The binder covers a surface of the target made of a short strand, parts of several helices and the loops nearby, where nonpolar side chains lie among charged ones. The target is a pyridine nucleotide-disulfide oxidoreductase from Mycobacteriaceae, possibly a single domain of it.

Target sequence: MISADDVRGLLRSDEKDAVLVVIEGRAEVIGAGKLASADYRGALEVVSRDDLVRRIGESPSEREVDEQAAQLDTAVSELGG

Starting design: MSIEELLIRILESLSEASGSSEPRRYIRRVRRGASDESIVRIYRRIVEFFLSARLGGELSRRDRRRIQNMIRILISMVREFIRRERRQ

A model of the two together, with the target as the first chain:
């Protein structure tokens, strides 16, 4: 569900307030402003770019990205998300 | 049990398990009668707080499982809540 590509996409997003969400069984990077829209009302907010950067830095290694993706995927899957 | 009651229970559990008073700030808002928009925002804050605390190693295995089970129920209730909202 959540892949290393999703984590990289979050880190590299052009959105000012980028967040990684899960909606309808898929992961997506959006600007936080879209969370107010009808299309995303049911989305599960997984992590913001700012929080991810605080945890692993702006330029994490490939290993660090893979580890974050696996941890997030497991945690979200256990919520049924 | 209502969505508001479950929100409060999860917020209390998160505060106790993590040692943070941050979740308790939302309890007052729920008790005053949260709007539909506030319910969705508080739900998102709960999930985000839980994921952050879990990945940060801040929760015991017992607390993680207990809170996780309540959040699974909350997710189901919020999905139904949003579904009903769209019909109105």
């Amino acid at each position: 569900m959540i892949s290393a590509d999703d984590v990289r996409g979050l880190l590299r997003s052009d959105e000012k307030d980028a967040v990684l969400v899960v909606i309808e069984g898929r992961a997506e990077v959006i600007g936080a402003g879209k969370l107010a829209s009808a299309d995303y009302r049911g989305a599960l907010e997984v992590v913001s770019r700012d929080d991810l950067v605080r945890r692993i830095g702006e330029s994490p290694s490939e290993r660090e990205v893979d580890e974050q993706a696996a941890q997030l995927d497991t945690a979200v899957s256990e919520l049924g998300g | 049990m209502s969505i508001e009651e479950l929100l409060i229970r999860i917020l209390e559990s998160l505060s106790e398990a993590s040692g943070s008073s941050e979740p308790r700030r939302y309890i007052r808002r729920v008790r005053r009668g949260a709007s539909d928009e506030s319910i969705v925002r508080i739900y998102r804050r709960i999930v985000e707080f839980f994921l952050s605390a879990r990945l940060g190693g801040e929760l015991s295995r017992r607390d993680r499982r207990r809170i996780q089970n309540m959040i699974r129920i909350l997710i189901s209730m919020v999905r139904e809540f949003i579904r009903r909202e769209r019909r109105q």

The design is an 88-residue minibinder that meets the target with its third and fourth helices. All structures and binding outcomes here are computed by a model, not measured. Each round changes the parent, the best design so far, and is compared with it.

Round 1 tries Leu51Trp in the binder's third helix, where the leucine rests on target Val46 and Ala75. The prediction is a far worse binder, and the starting design remains the parent. The model cannot place the variant with confidence. The indole is probably too large for the space between the target's strand and helix.

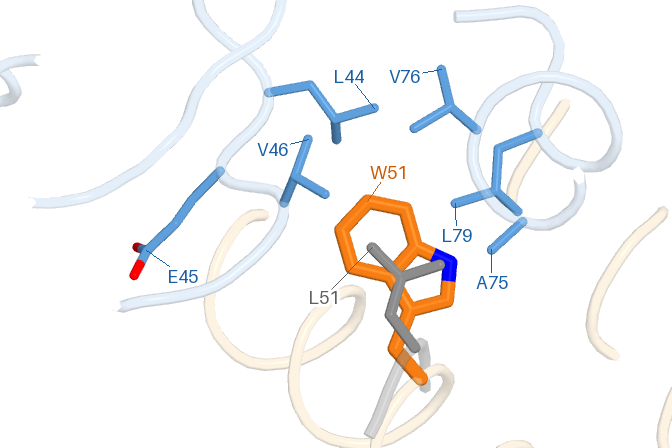
Leu51Trp near target Val46, Ala75 and Leu79, with the old side chain gray, the new one orange and the target's residues blue. Only one of the repeated predictions is pictured each time, with dashes for its possible hydrogen bonds; the discussion ignores those that don't recur across predictions.

Round 2 makes Phe50Leu, replacing a third-helix ring that lies against target Leu79. This appears to impair predicted binding severely and is dropped. No reliable bound arrangement emerges. Leucine is also nonpolar, so the ring's size or flat shape may be what matters.

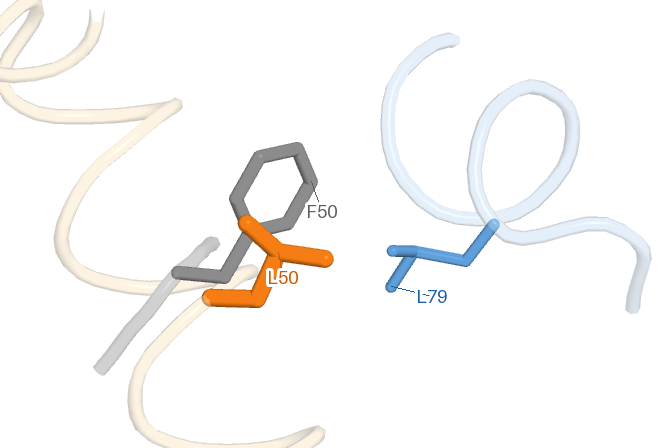
Phe50Leu beside target Leu79.

Round 3 pairs Phe50Met with Arg86Asn. Phe50 touches target Leu79, while Arg86, in the fourth helix, hydrogen-bonds to the backbone of target Ala38. The computed verdict is strongly detrimental, and the parent stays. The binding pose is again uncertain. Losing the ring or the arginine's reach could be responsible, and this round cannot separate them.

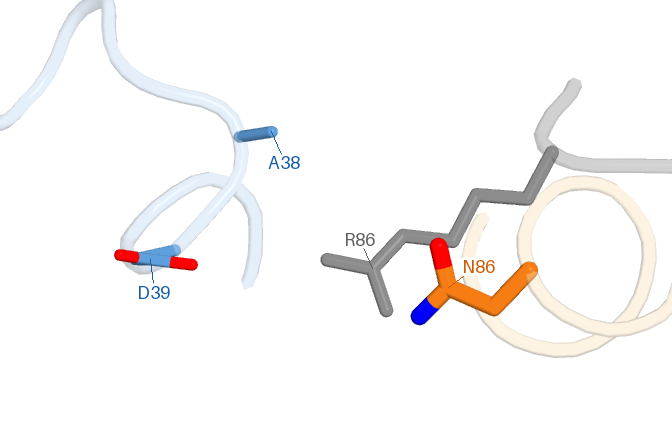
Arg86Asn near target Ala38 and Asp39.

Round 4 turns to Glu48Ala. This third-helix glutamate sits close to two target acids, Glu45 and Asp51. Introduce the change and what you get is a predicted improvement in binding, so the variant becomes the parent. Ala48 only grazes Glu45 and Val46. Binder Arg44 loses its hydrogen bond to the backbone of target Tyr40, and binder Leu55 its contact with target Arg55. Relief of repulsion between negative charges likely outweighs those losses.

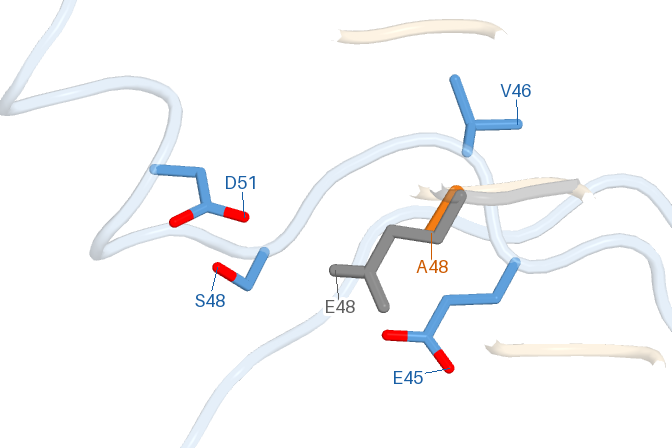
Glu48Ala near target Glu45, Val46 and Asp51.

Round 5 tests Glu85Tyr, at a fourth-helix position that forms a salt bridge with target Arg41. Relative to the parent, it makes the modelled interaction weaker and is not kept. The tyrosine leans on Arg41, binder Val40 loses touch with that arginine, and the two contacts lost in round 4 return. A neutral ring seems a poor substitute for an opposite charge here.

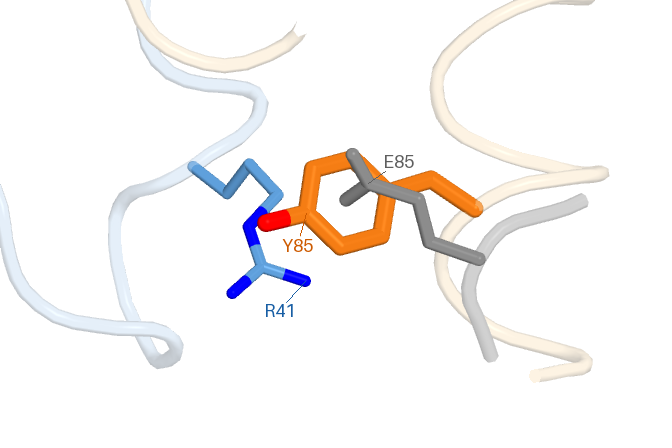
Glu85Tyr beside target Arg41.

Round 6 makes Tyr43Phe in the third helix. In the parent, the tyrosine only brushes target Gly42, Ala43 and Leu44. For this variant, the expected strength of binding grows, and it takes over as parent, with Ala48 retained. Phe43 settles against Leu44. Without a hydroxyl that needs water or a polar partner, the ring probably fits this nonpolar spot more easily.

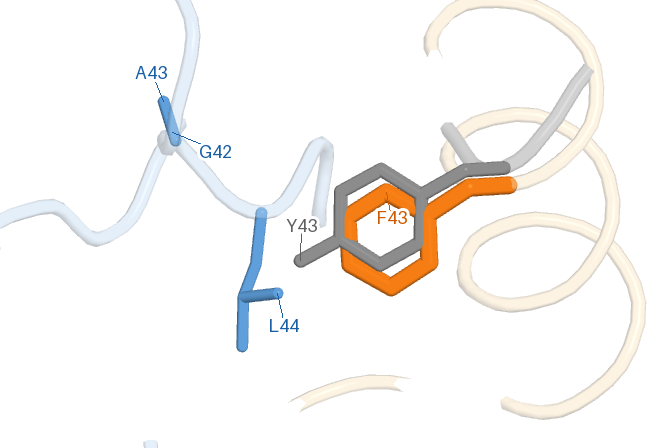
Tyr43Phe near target Gly42, Ala43 and Leu44.

Round 7 tries Leu55Phe, where the third-helix leucine contacts target Arg55, Gln71 and Leu72. The model predicts a worse binder, so the leucine stays. The ring keeps those partners and adds Ala75, and binder Arg79 gains hydrogen bonds to the backbone of target Gly80 and Gly81. However, binder Leu51 comes away from target Ala75 and Val76, and binder Arg86 from target Ala38. The extra bulk may displace its neighbour at position 51.

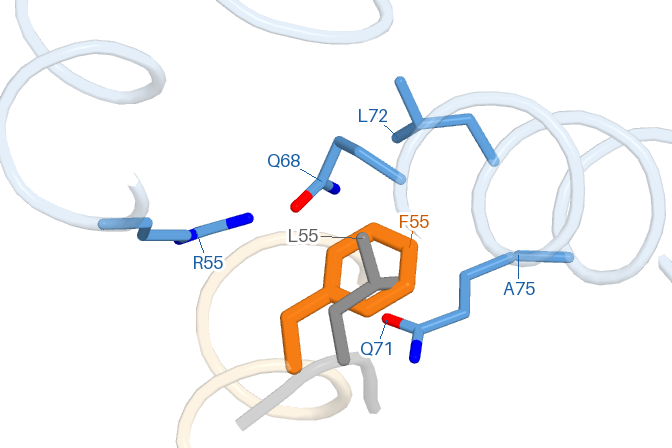
Leu55Phe among target Arg55, Gln71, Leu72 and Ala75.

Round 8 makes Ala48Phe, replacing the alanine that lightly touches target Glu45 and Val46. This appears to impair modelled binding greatly and is set aside. Phe48 presses on Glu45, and binder Leu51 loses target Val76. Since alanine outperforms both glutamate and phenylalanine, the site probably favors something small as well as uncharged.

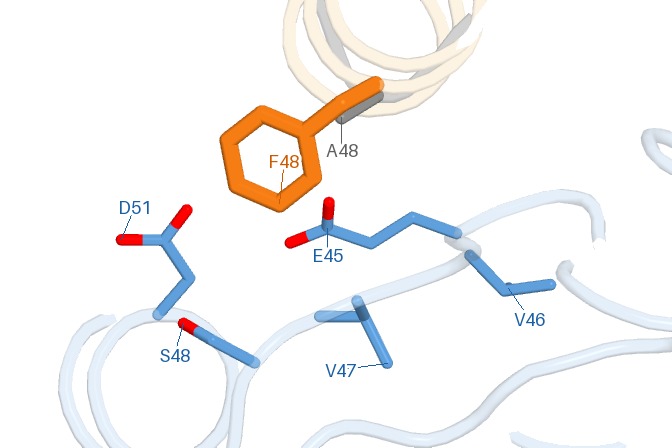
Ala48Phe near target Glu45, Val46 and Asp51.

Round 9 combines Leu51Ile and Gly56Asp in the third helix. Leu51 touches target Val46, Ala75 and Val76, while Gly56 has no lasting contact. The computed verdict is beneficial, and both changes join Phe43 and Ala48 in the new parent. Ile51 keeps Val46 and Ala75 and trades Val76 for Leu79. Asp56 forms salt bridges with target Arg54 and Arg55, despite lying near target Asp51. Binder Ser52 now hydrogen-bonds to that aspartate, and Ala48 rests on target Glu45. Better nonpolar fit, charge pairing or both could explain the gain.

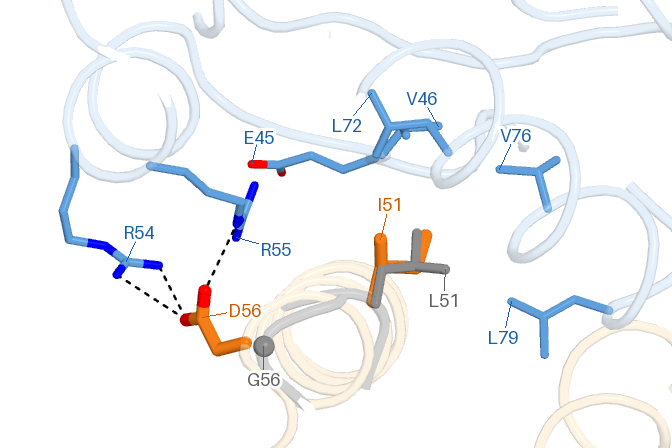
Leu51Ile and Gly56Asp with target Val46, Arg54, Arg55 and Leu79.

Round 10 pairs Phe50Met, at the contact with target Leu79, with Ile82Val, where the fourth helix leans on target Arg41. Make both and what you get is a predicted decline in binding, so neither is kept. Val82 still reaches Arg41, but Met50 hardly meets Leu79. Binder Gln68 gains contacts with target Glu78 and Leu79, while binder Glu37, Ser52 and Arg54 lose theirs with target Arg41, Asp51 and Ala75, respectively. The result fits a need for the ring at position 50, though the valine may contribute.

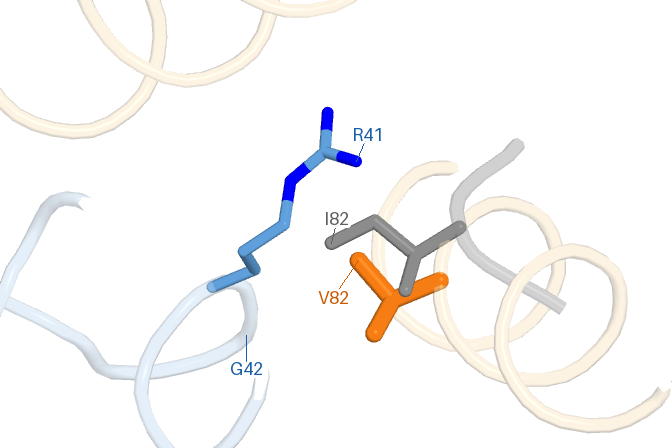
Ile82Val near target Arg41 and Gly42.

Round 11 makes Val47Ser and Arg54Lys in the third helix. Val47 lies on target Leu44, and Arg54 both covers target Ala75 and pairs with Glu78. Relative to the parent, the changes make the predicted interaction much weaker and are discarded. Ser47 still touches Leu44 and hydrogen-bonds to the backbone of target Glu45. Lys54 keeps the salt bridge but leaves Ala75, and binder Arg86 loses target Ala38. New polar bonds apparently do not repay the reduced nonpolar cover, although neither change is tested alone.

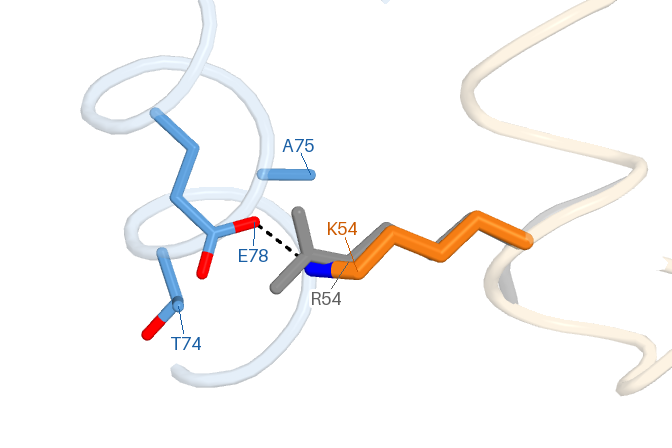
Arg54Lys near target Thr74, Ala75 and Glu78.

Round 12 tests Ile51His, replacing the isoleucine seated among target Val46, Ala75 and Leu79. For this variant, the computed strength of binding shrinks sharply, and the parent is retained. The model finds no dependable placement. Together with the tryptophan result, this suggests that the site wants an aliphatic side chain and accommodates rings poorly.

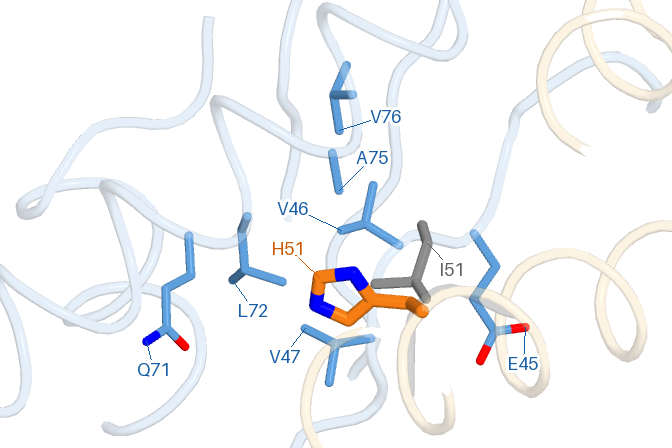
Ile51His near target Val46, Leu72, Ala75 and Val76.

Round 13 combines Asp36Gln and Asp56Thr in the third helix. Asp36 skims target Arg41, while Asp56 pairs with target Arg54 and Arg55. The prediction is a far worse binder, and both aspartates stay. Gln36 remains marginal, Thr56 only brushes Arg55, and binder Ser52 loses its hydrogen bonds to target Asp51 and Arg55. The collapse of this polar network is the likelier cause, but losing the charge at position 36 may also matter.

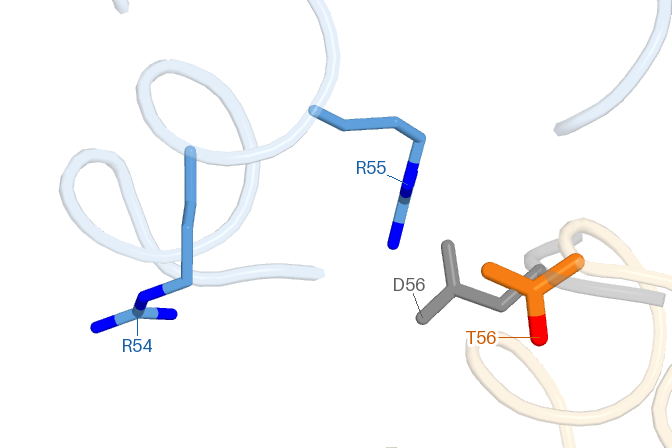
Asp56Thr beside target Arg54 and Arg55.

Round 14 makes Gly19Pro in a binder loop that has no persistent contact with the target. It appears to impair predicted binding and is not carried forward. Pro19 also stays clear of the target, while binder Arg44 gains contacts with target Tyr40, Arg41 and Ala43. The contacts do not explain the decline, though proline might strain a loop that needs glycine's flexibility.

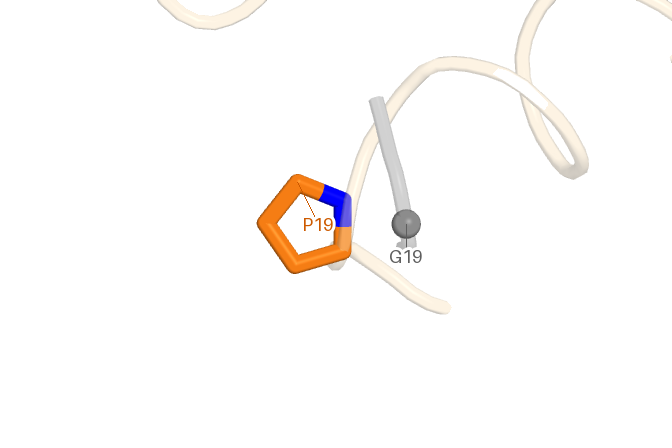
Gly19Pro, with no target residue close enough to be drawn.

Round 15 tries Arg29Lys in the binder's second helix, where the arginine makes no regular target contact. The computed verdict is essentially inconsequential, and the parent stands. The lysine preserves the charge and likewise stays off the interface. The salt bridge from binder Glu37 to target Arg41 disappears, suggesting that this pair contributes little.

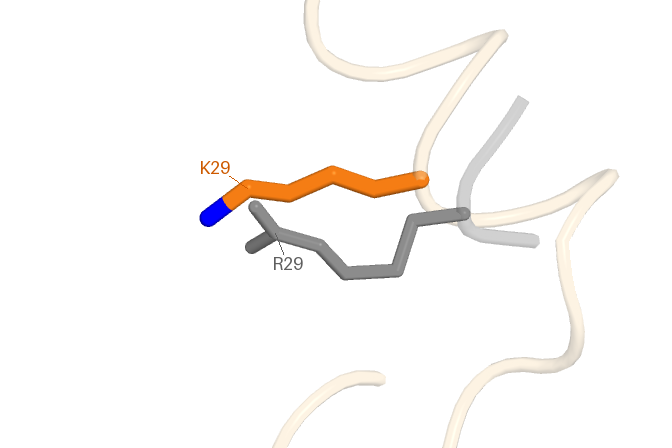
Arg29Lys, with no target residue near enough to be shown.

Round 16 pairs Val47Pro in the third helix with Ile75Arg in the fourth. Both original residues touch target Leu44, and Ile75 also touches Leu79. Introduce them and what you get is a steep predicted decline in binding, leaving the parent in place. Pro47 contacts both leucines, while Arg75 gives up its packing for a hydrogen bond to the Leu79 backbone. Binder Arg45 gains a salt bridge with target Glu45, but binder Glu37 and Val40 lose target Arg41, and binder Arg44 no longer packs against target Leu35. A proline within a helix and a charge in a nonpolar patch are each plausible causes.

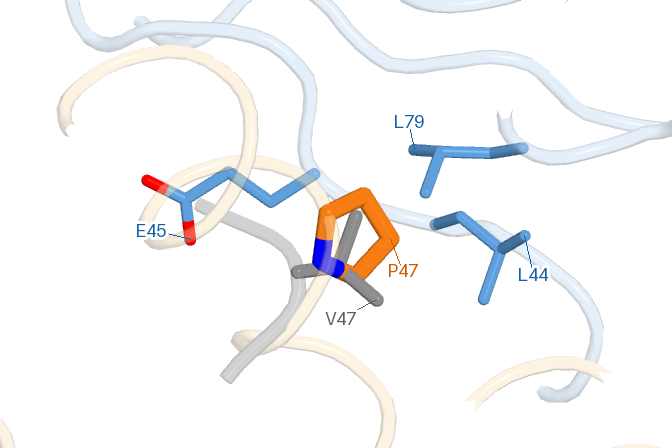
Val47Pro near target Leu44, Glu45 and Leu79.

The best design is the round 9 variant, carrying Tyr43Phe, Glu48Ala, Leu51Ile and Gly56Asp. It is predicted to bind far better than the starting design, with a confidently modelled interface.

Final design: MSIEELLIRILESLSEASGSSEPRRYIRRVRRGASDESIVRIFRRIVAFFISARLDGELSRRDRRRIQNMIRILISMVREFIRRERRQ

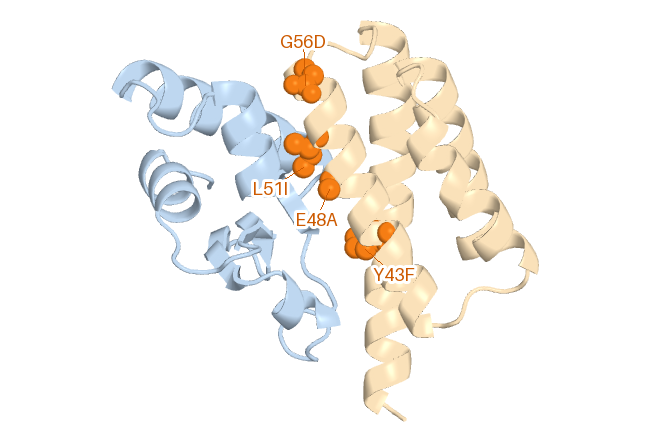
The whole final complex, with the target pale blue, the binder pale orange and the side chains that differ from the start as orange spheres.

The predictions favor a closely fitted nonpolar centre over target Leu44, Val46, Ala75 and Leu79. On the binder, that means phenylalanine at 43 and 50, isoleucine or leucine at 51, and leucine at 55 against target Leu72. Val47 and Ile75 also belong to this centre, though they are changed only in pairs, and Ile71 is untested. Position 48, facing target Glu45 and Asp51, does best with a small, neutral side chain.

Around that centre, the predictions favor complementary charges: binder Asp56 against target Arg54 and Arg55, with Ser52 bonding alongside, binder Glu85 against target Arg41, and binder Arg54 against target Glu78. They argue against an acid at 48, rings at 48, 51 or 55, loss of the ring at 50, and proline at loop position 19. With less certainty, they also disfavor polar side chains in the nonpolar centre, even when these add hydrogen bonds.